# Designing a minibinder against a dual specificity phosphatase

The target is a dual specificity protein phosphatase family protein.

Target sequence: MADISFVTPWLAVGGAIVTEEDVLSVLEKGITHVVNCRVGFDDKQLLRGRAAYLWDPAPDDRRPKPARWFTEAIRFTRAAMEDDRAKVLVHCTGGIDRSPSIAYAILRSMGYSEADAESAVLEGRPEARLPYRQYAEAAVKQFSGSGSENEGNVA

Starting binder: MTIETDYENTESEVEIVKDYIIEYLRNYPEFFTEPIQEFEIEFKDGTSRTITLEEINGEWVEIK

Predicted complex (target, then binder):
């Protein structure tokens, strides 16, 4: 049984997906898209195409993370959300550091304030932490500067 | 750098994890500019193994 928590109706954060039982539990909750942040375990063969899949790996070493690590997940999620039935799971091993930080970045990219994004993640999954928050902020600022932005801000 | 996995510390499964690490290195060349990189793999059973990878002619290969 996968350990996952919805932080919004369409975004979940969780720990490792290792068994068929884990996959079935994820699908039963309506997950259509999976982002895997683990370096040492790739879900692709386990999922067998039953969800859209992005392998977006990073180590959980509390060190700086490249902007691309966040912006790849943001792009994947934005594409998913063109279907209003989509539900996206972002997971790592513990669901404590990496995947909550990616979820935070996703919410920020969608217009959530810093406070609202933090609250969504931490209230939806109380054990979550945001050790990569500052790198998420830098990445979202860069993402907004490279995309169409109505406010005239430039990265 | 430490990479955790649910694989076992066996010769065949270490190769699987090594391939994942190499793919990760290829995805972020801007972060891995040094030609020698060291990783500690933490396995399902709590054991670990250190691998050292060297970039030779555009390929990451294990060295001792």
């Amino acid at each position: 049984m996968a350990d996952i928590s919805f932080v919004t109706p369409w975004l979940a954060v969780g720990g490792a997906i290792v068994t068929e039982e884990d996959v079935l539990s994820v699908l039963e909750k309506g997950i259509t898209h999976v982002v895997n942040c683990r370096v040492g375990f790739d879900d692709k063969q386990l999922l067998r195409g039953r969800a859209a899949y992005l392998w977006d790996p990073a180590p959980d070493d509390r060190r700086p993370k490249p902007a691309r690590w966040f912006t790849e997940a943001i792009r994947f999620t934005r594409a998913a959300m063109e279907d209003d039935r989509a539900k996206v799971l972002v997971h790592c091993t513990g669901g404590i550091d990496r995947s909550p930080s990616i979820a935070y970045a996703i919410l920020r990219s969608m217009g959530y304030s810093e406070a609202d994004a933090e609250s969504a993640v931490l209230e939806g999954r109380p054990e979550a932490r945001l050790p990569y928050r500052q790198y998420a902020e830098a990445a979202v600022k860069q993402f907004s500067g490279s995309g169409s932005e109505n406010e005239g801000n430039v990265a | 750098m430490t990479i955790e996995t649910d694989y076992e510390n066996t010769e065949s499964e270490v190769e699987i994890v090594k391939d994942y690490i190499i793919e990760y290195l290829r995805n972020y060349p801007e972060f891995f500019t040094e030609p020698i990189q060291e990783f500690e793999i933490e396995f399902k059973d709590g054991t670990s193994r250190t691998i050292t990878l060297e970039e030779i002619n555009g390929e990451w290969v294990e060295i001792k």

All structures and binding effects here are computed predictions rather than laboratory measurements.

## 1. Phe31Leu

Problem: Compared with the starting binder, does the Phe31Leu mutant bind the target better?

Solution: Yes, predicted binding improves. In a binder loop, Phe31 rests against the target's Lys65 and Pro66, while leucine keeps only Pro66. The binder's Tyr20 and Tyr28 also lose touch with target Trp55 and Trp69, respectively. These losses do not explain the gain, though a smaller nonpolar side chain may fit the proline more comfortably. This mutant becomes the working design.

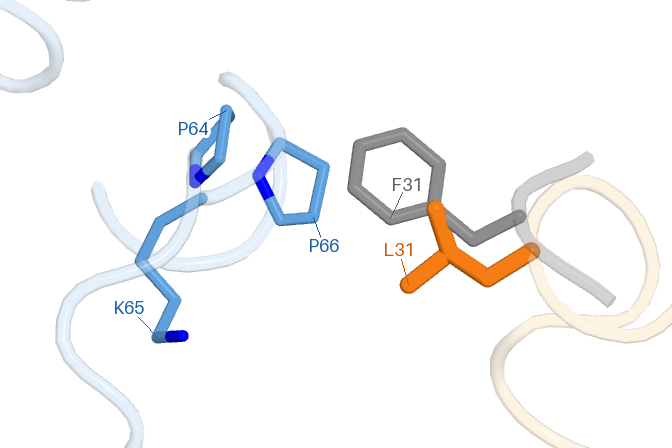
Phe31Leu beside target Pro64, Lys65 and Pro66, with the old side chain gray, the new one orange and target residues blue. These views use one predicted model apiece and draw its polar contacts as dashes; only those that persist from model to model count as bonds in the text.

## 2. Ile3Tyr

Problem: True or false: Ile3Tyr strengthens binding to the target.

Solution: False; predicted binding gets much weaker. Ile3, on the binder's first strand, makes a hydrophobic contact with target Val39. With tyrosine, the binder cannot be placed reliably, perhaps because a large ring does not fit there.

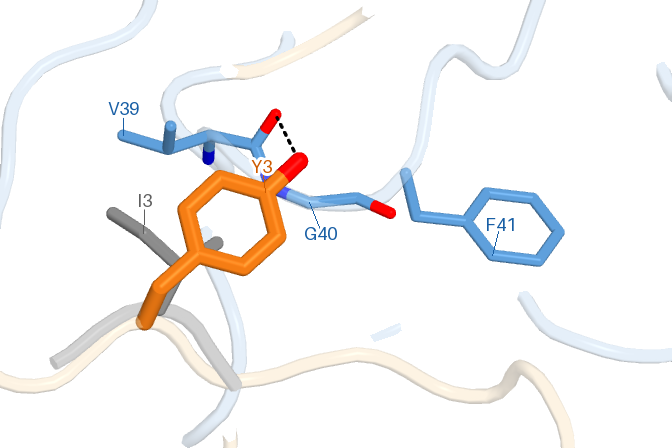
Ile3Tyr near target Val39, Gly40 and Phe41.

## 3. Asp6Met

Problem: Does Asp6Met help or hurt?

Solution: It hurts badly in the prediction. The binder's loop residue Asp6 lies against target Val18 and Phe41 and forms a salt bridge with target Arg38. Methionine keeps the packing but cannot pair with the arginine, and the binder's Glu4 loses its own bridge to Arg38. Leaving that charge without polar partners is the likely cost.

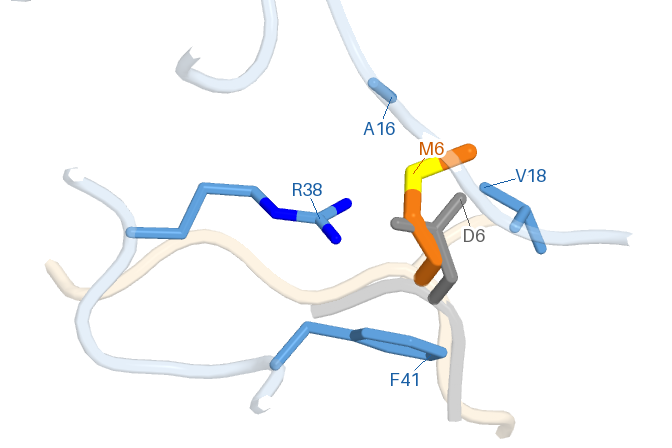
Asp6Met among target Ala16, Val18, Arg38 and Phe41.

## 4. Glu30Trp

Problem: Does Glu30Trp improve on the working design?

Solution: No, computed binding declines. Glu30, in a binder loop, forms a salt bridge with target Arg68. Tryptophan gives that up and only grazes target Pro66, so its large ring seems to offer little in exchange for the charge pair.

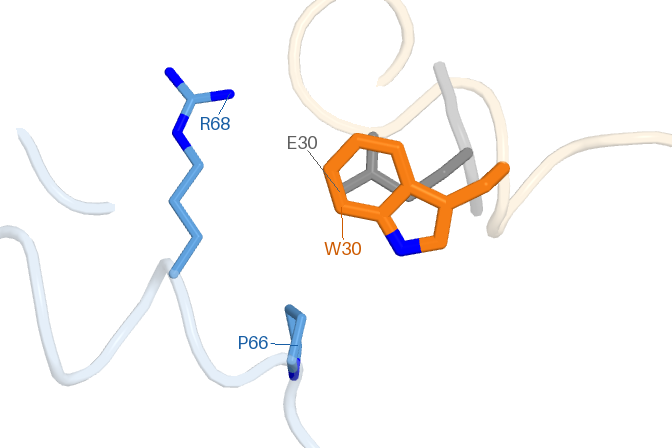
Glu30Trp near target Pro66 and Arg68.

## 5. Asp6Leu

Problem: True or false: Asp6Leu tightens binding.

Solution: False; binding is expected to be far weaker. Like methionine, leucine still nestles against target Val18 and Phe41, but neither it nor the binder's Glu4 pairs with target Arg38. Branched and unbranched hydrophobic side chains fare alike, which points to the missing polar group.

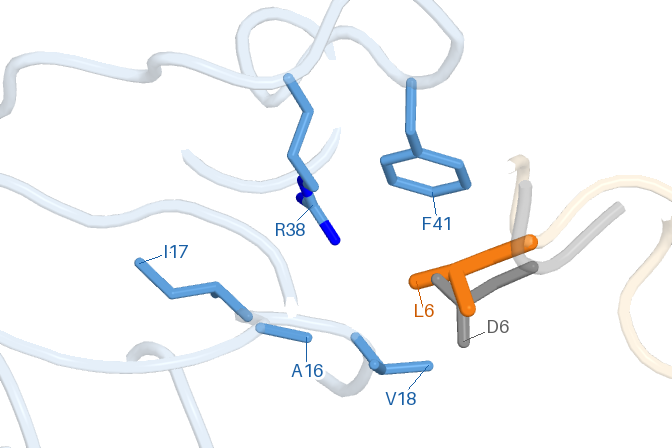
Asp6Leu among target Ala16, Ile17, Val18, Arg38 and Phe41.

## 6. Ile3Met

Problem: Is Ile3Met a help or a hindrance?

Solution: It is a serious hindrance to predicted binding. Where isoleucine meets target Val39, methionine leaves the binder without a dependable position. Being hydrophobic is apparently not enough. Isoleucine branches close to the backbone, which favors strands, and may support both the binder's fold and its fit.

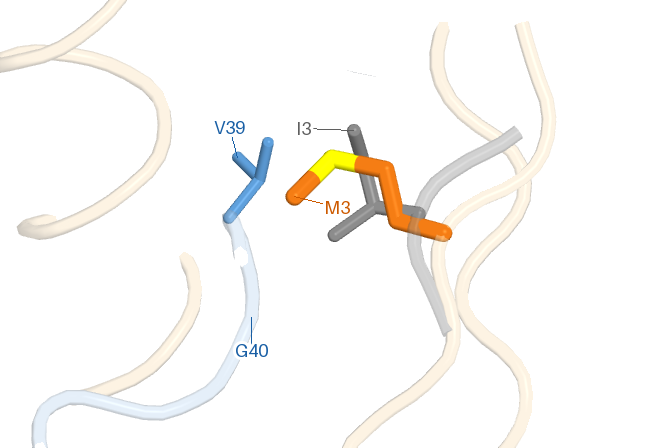
Ile3Met near target Val39 and Gly40.

## 7. Tyr7Asp

Problem: Does the Tyr7Asp mutant bind better than the working design?

Solution: No, modelled binding falls sharply. Tyr7, in a binder loop, leans on target Phe41. With aspartate, the arrangement of the complex becomes uncertain. A short, charged side chain is probably a poor partner for that nonpolar ring.

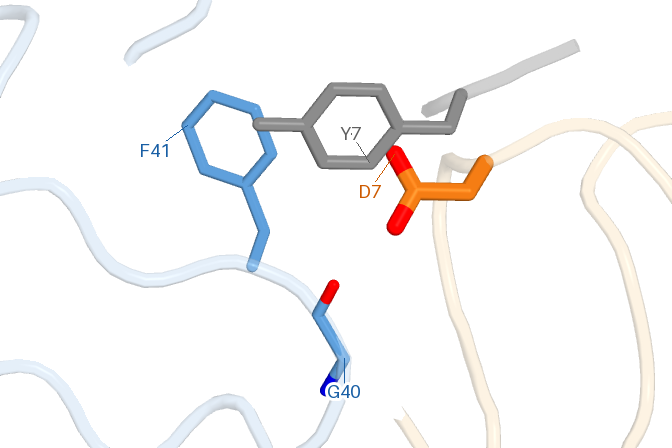
Tyr7Asp near target Gly40 and Phe41.

## 8. Tyr7Met

Problem: True or false: Tyr7Met makes binding stronger.

Solution: False; predicted binding is essentially unchanged. Methionine takes over the tyrosine's contact with target Phe41, suggesting that a long nonpolar side chain can serve without a ring or hydroxyl. The working design keeps Tyr7.

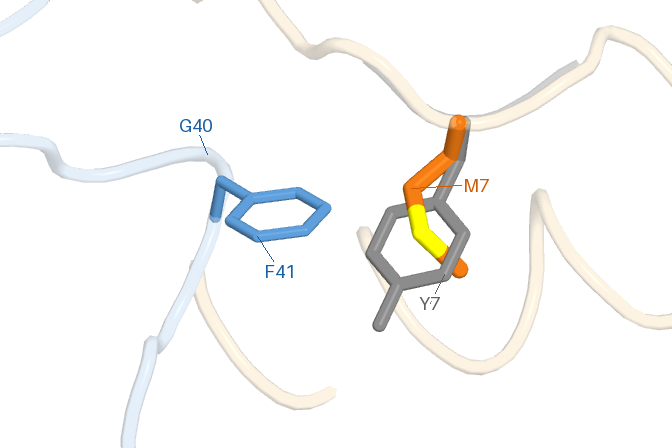
Tyr7Met near target Gly40 and Phe41.

## 9. Glu23Gln

Problem: Does Glu23Gln help or hurt?

Solution: Neither, according to the prediction. Glu23, on the binder's helix, lies against target Trp55. The similarly shaped glutamine does too, and the binder's Tyr20 regains contact with that tryptophan. The negative charge appears dispensable, but with nothing gained, Glu23 stays.

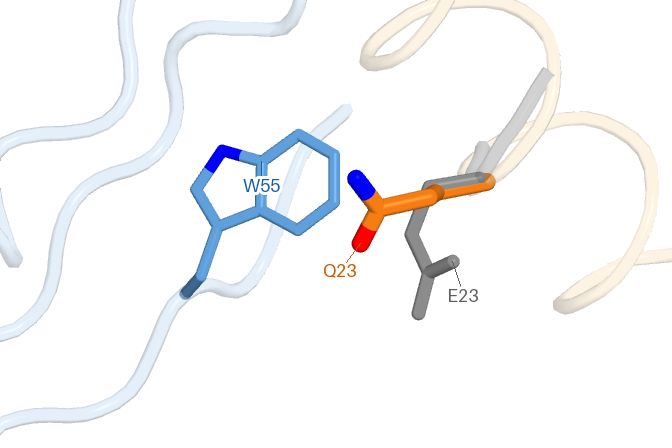
Glu23Gln beside target Trp55.

## 10. Ile3Lys

Problem: Is binding better with Ile3Lys than in the working design?

Solution: No, predicted binding is much poorer. As with tyrosine and methionine, no trustworthy binding arrangement emerges. Lysine is long, flexible and charged, and presumably cannot reproduce isoleucine's compact fit against target Val39.

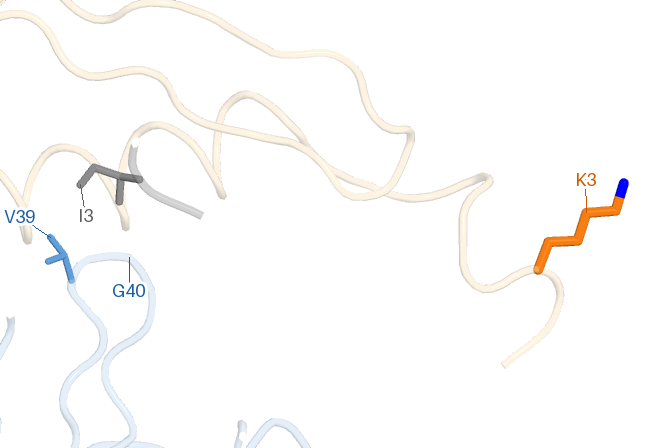
Ile3Lys near target Val39 and Gly40, with the mutant overlaid on the earlier design's pose.

## 11. Tyr7Thr

Problem: True or false: Tyr7Thr strengthens the interaction.

Solution: False; computed binding weakens greatly. The binder's placement is again in doubt. Threonine, like aspartate, is short and polar, whereas tyrosine and methionine both reach target Phe41. The position seems to need length and nonpolar surface.

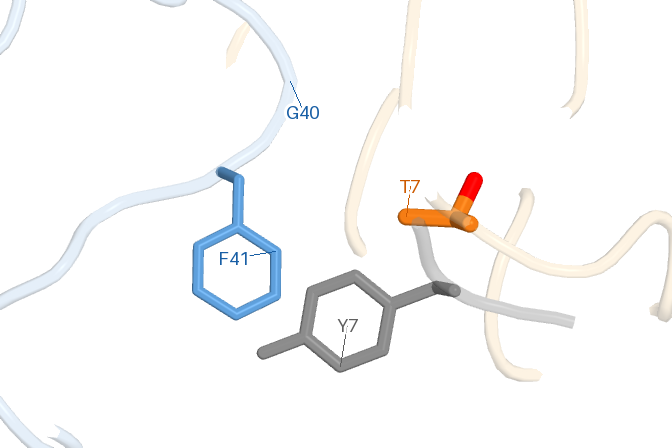
Tyr7Thr near target Gly40 and Phe41.

## 12. Glu23Tyr

Problem: Is Glu23Tyr a gain or a loss?

Solution: Neither; expected binding stays about level. Tyrosine keeps the contact with target Trp55 and extends to target Pro57. The binder's Tyr20 and Tyr28 also recover their respective contacts with target Trp55 and Trp69. The added packing brings no clear benefit, so the substitution is not adopted.

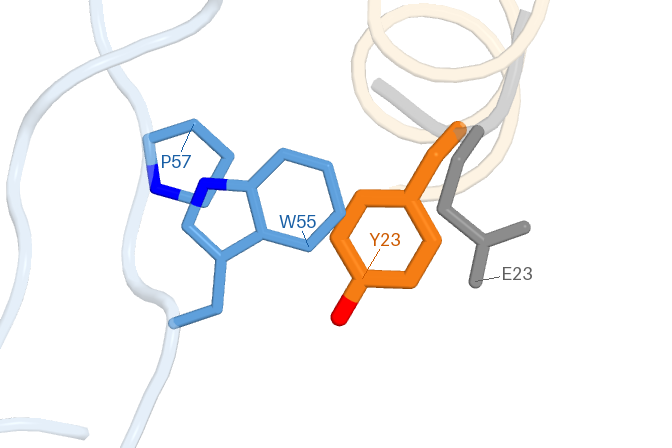
Glu23Tyr beside target Trp55 and Pro57.

## 13. Val17Phe

Problem: Does Val17Phe improve binding over the working design?

Solution: No, predicted binding drops steeply. Val17, on the binder's helix, only brushes target Gly40, yet with phenylalanine the binder has no convincing position. So light a contact hardly explains the loss. The ring may crowd the target's loop or disturb the binder's own packing.

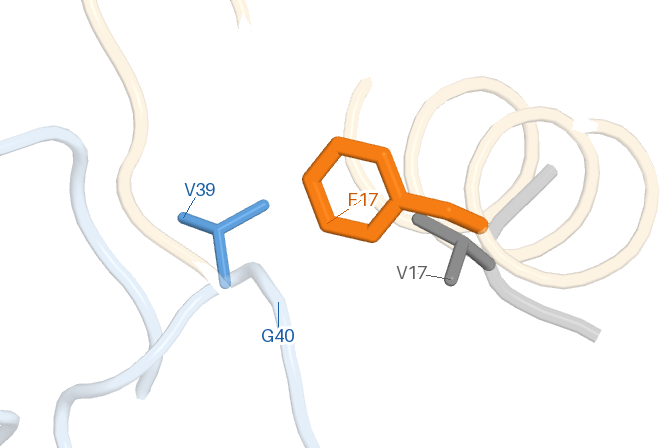
Val17Phe near target Val39 and Gly40.

## 14. Asn27Lys

Problem: True or false: Asn27Lys strengthens binding to the target.

Solution: True, modelled binding improves. Asn27, at the end of the binder's helix, hydrogen-bonds through its backbone to target Arg68. Lysine preserves that bond, packs against target Pro57 and forms a salt bridge with target Glu72, although its positive charge also comes near Arg68. Its longer reach plausibly helps, but this mutant alone cannot separate packing from charge. It becomes the working design, carrying Phe31Leu/Asn27Lys.

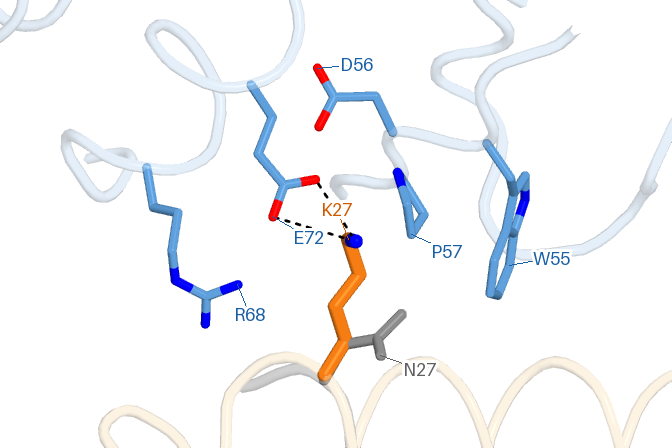
Asn27Lys among target Trp55, Asp56, Pro57, Arg68 and Glu72.

## 15. Asp6Asn

Problem: Does Asp6Asn help or hurt?

Solution: Neither; predicted binding holds about steady. Asparagine retains the packing against target Val18 and Phe41 and replaces the salt bridge to target Arg38 with a hydrogen bond. Set beside methionine and leucine, this suggests that the arginine needs a polar partner here, though not necessarily a charged one. Asp6 is retained.

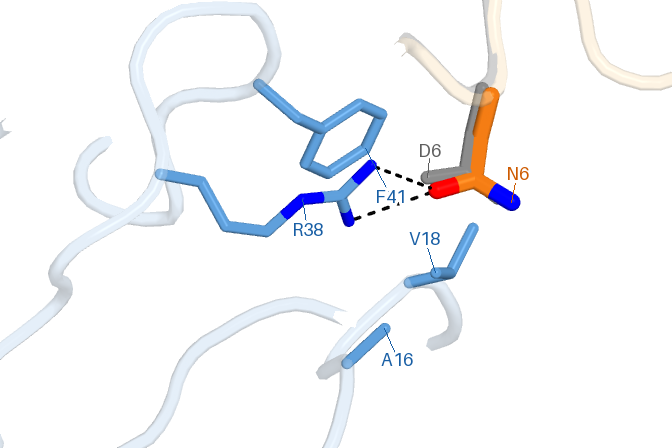
Asp6Asn among target Ala16, Val18, Arg38 and Phe41.

## 16. Leu31Tyr

Problem: Compared with the working design, does Leu31Tyr bind better?

Solution: No, computed binding declines. Tyrosine keeps leucine's contact with target Pro66, packs against target Pro64 and hydrogen-bonds to its backbone. The binder's Tyr24 also gains a contact with target Ala58. These additions do not account for the decline, but both aromatic residues have now trailed leucine, hinting that a ring fits less well. Leu31 stays.

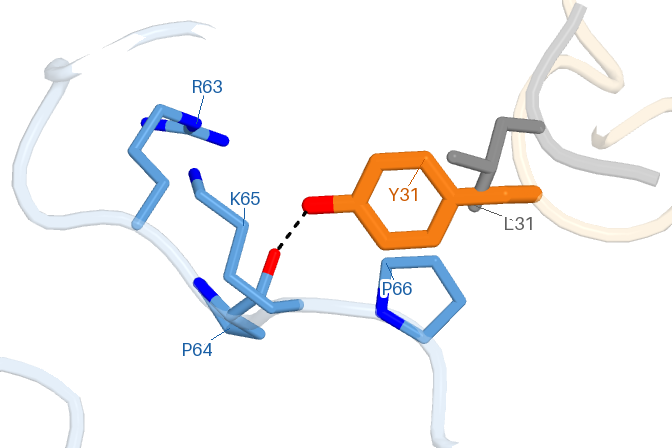
Leu31Tyr beside target Arg63, Pro64, Lys65 and Pro66.

## 17. Tyr20Asn

Problem: True or false: Tyr20Asn enhances binding.

Solution: False; binding is predicted to be much the same. Tyr20, on the binder's helix, spreads across target Gly40, Phe41 and Asp42. Asparagine merely skims these, along with target Val39 and Trp55. The ring apparently contributes less than its broad footprint suggests. The working design is unchanged.

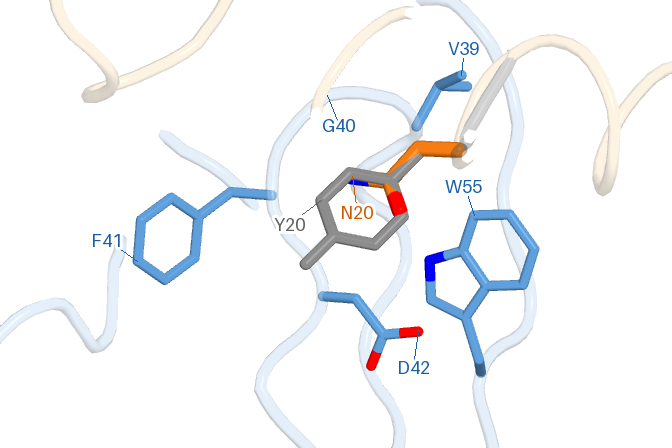
Tyr20Asn near target Val39, Gly40, Phe41, Asp42 and Trp55.

## 18. Lys27Gln

Problem: Does Lys27Gln help or hurt?

Solution: Neither, as modelled. Glutamine keeps the packing against target Pro57 and the backbone hydrogen bond to target Arg68, while the binder's Tyr20 touches target Trp55 again. The salt bridge to target Glu72 disappears, but so does the like charge beside Arg68. Those effects may cancel, or reaching Pro57 may be what matters most. Lys27 is kept.

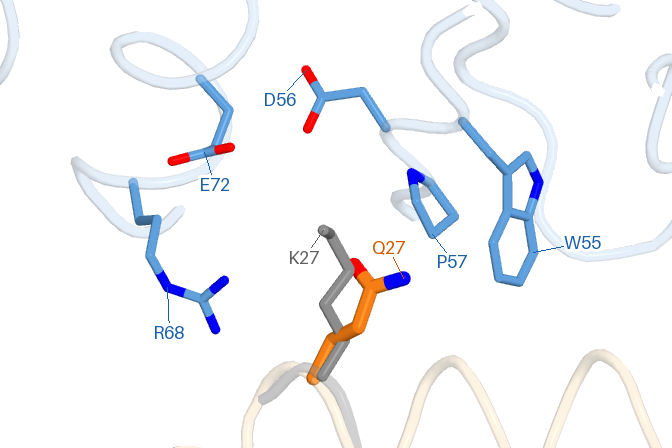
Lys27Gln among target Trp55, Asp56, Pro57, Arg68 and Glu72.

## The final design

The best design overall is Phe31Leu/Asn27Lys. Its interface is modelled with confidence, and its predicted binding is far better than the starting binder's.

Final sequence: MTIETDYENTESEVEIVKDYIIEYLRKYPELFTEPIQEFEIEFKDGTSRTITLEEINGEWVEIK

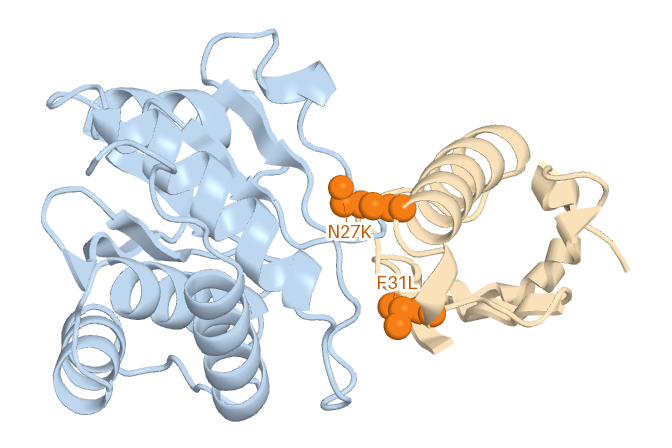
The final complex, with the target pale blue, the binder pale orange and side chains that differ from the start shown as orange spheres.

## What this target wants from a binder

Along the target's loop from Arg38 to Phe41, the predictions favor closely matched side chains. Binder position 3 prefers isoleucine against target Val39. Position 6 needs a small polar partner for target Arg38, either aspartate or asparagine, and position 7 needs a long, largely nonpolar one for target Phe41, either tyrosine or methionine.

Toward the other end of the interface, they favor lysine or glutamine at binder position 27, long enough to reach target Pro57, glutamate at 30 to pair with target Arg68, and leucine at 31 against target Pro66. Positions 20 and 23 tolerate the substitutions tried. The binder's Met1, Glu4, Thr5, Tyr24 and Tyr28 also make contacts, including Glu4's salt bridges to target Arg38 and Arg98, but their importance is untested.

In the binder, the predictions argue against long or bulky replacements at position 3, hydrophobic residues at 6, short polar ones at 7, and aromatic rings at 17, 30 and 31. Extra contacts alone are a poor guide: the favored side chains suit their target neighbors in reach, shape and polarity.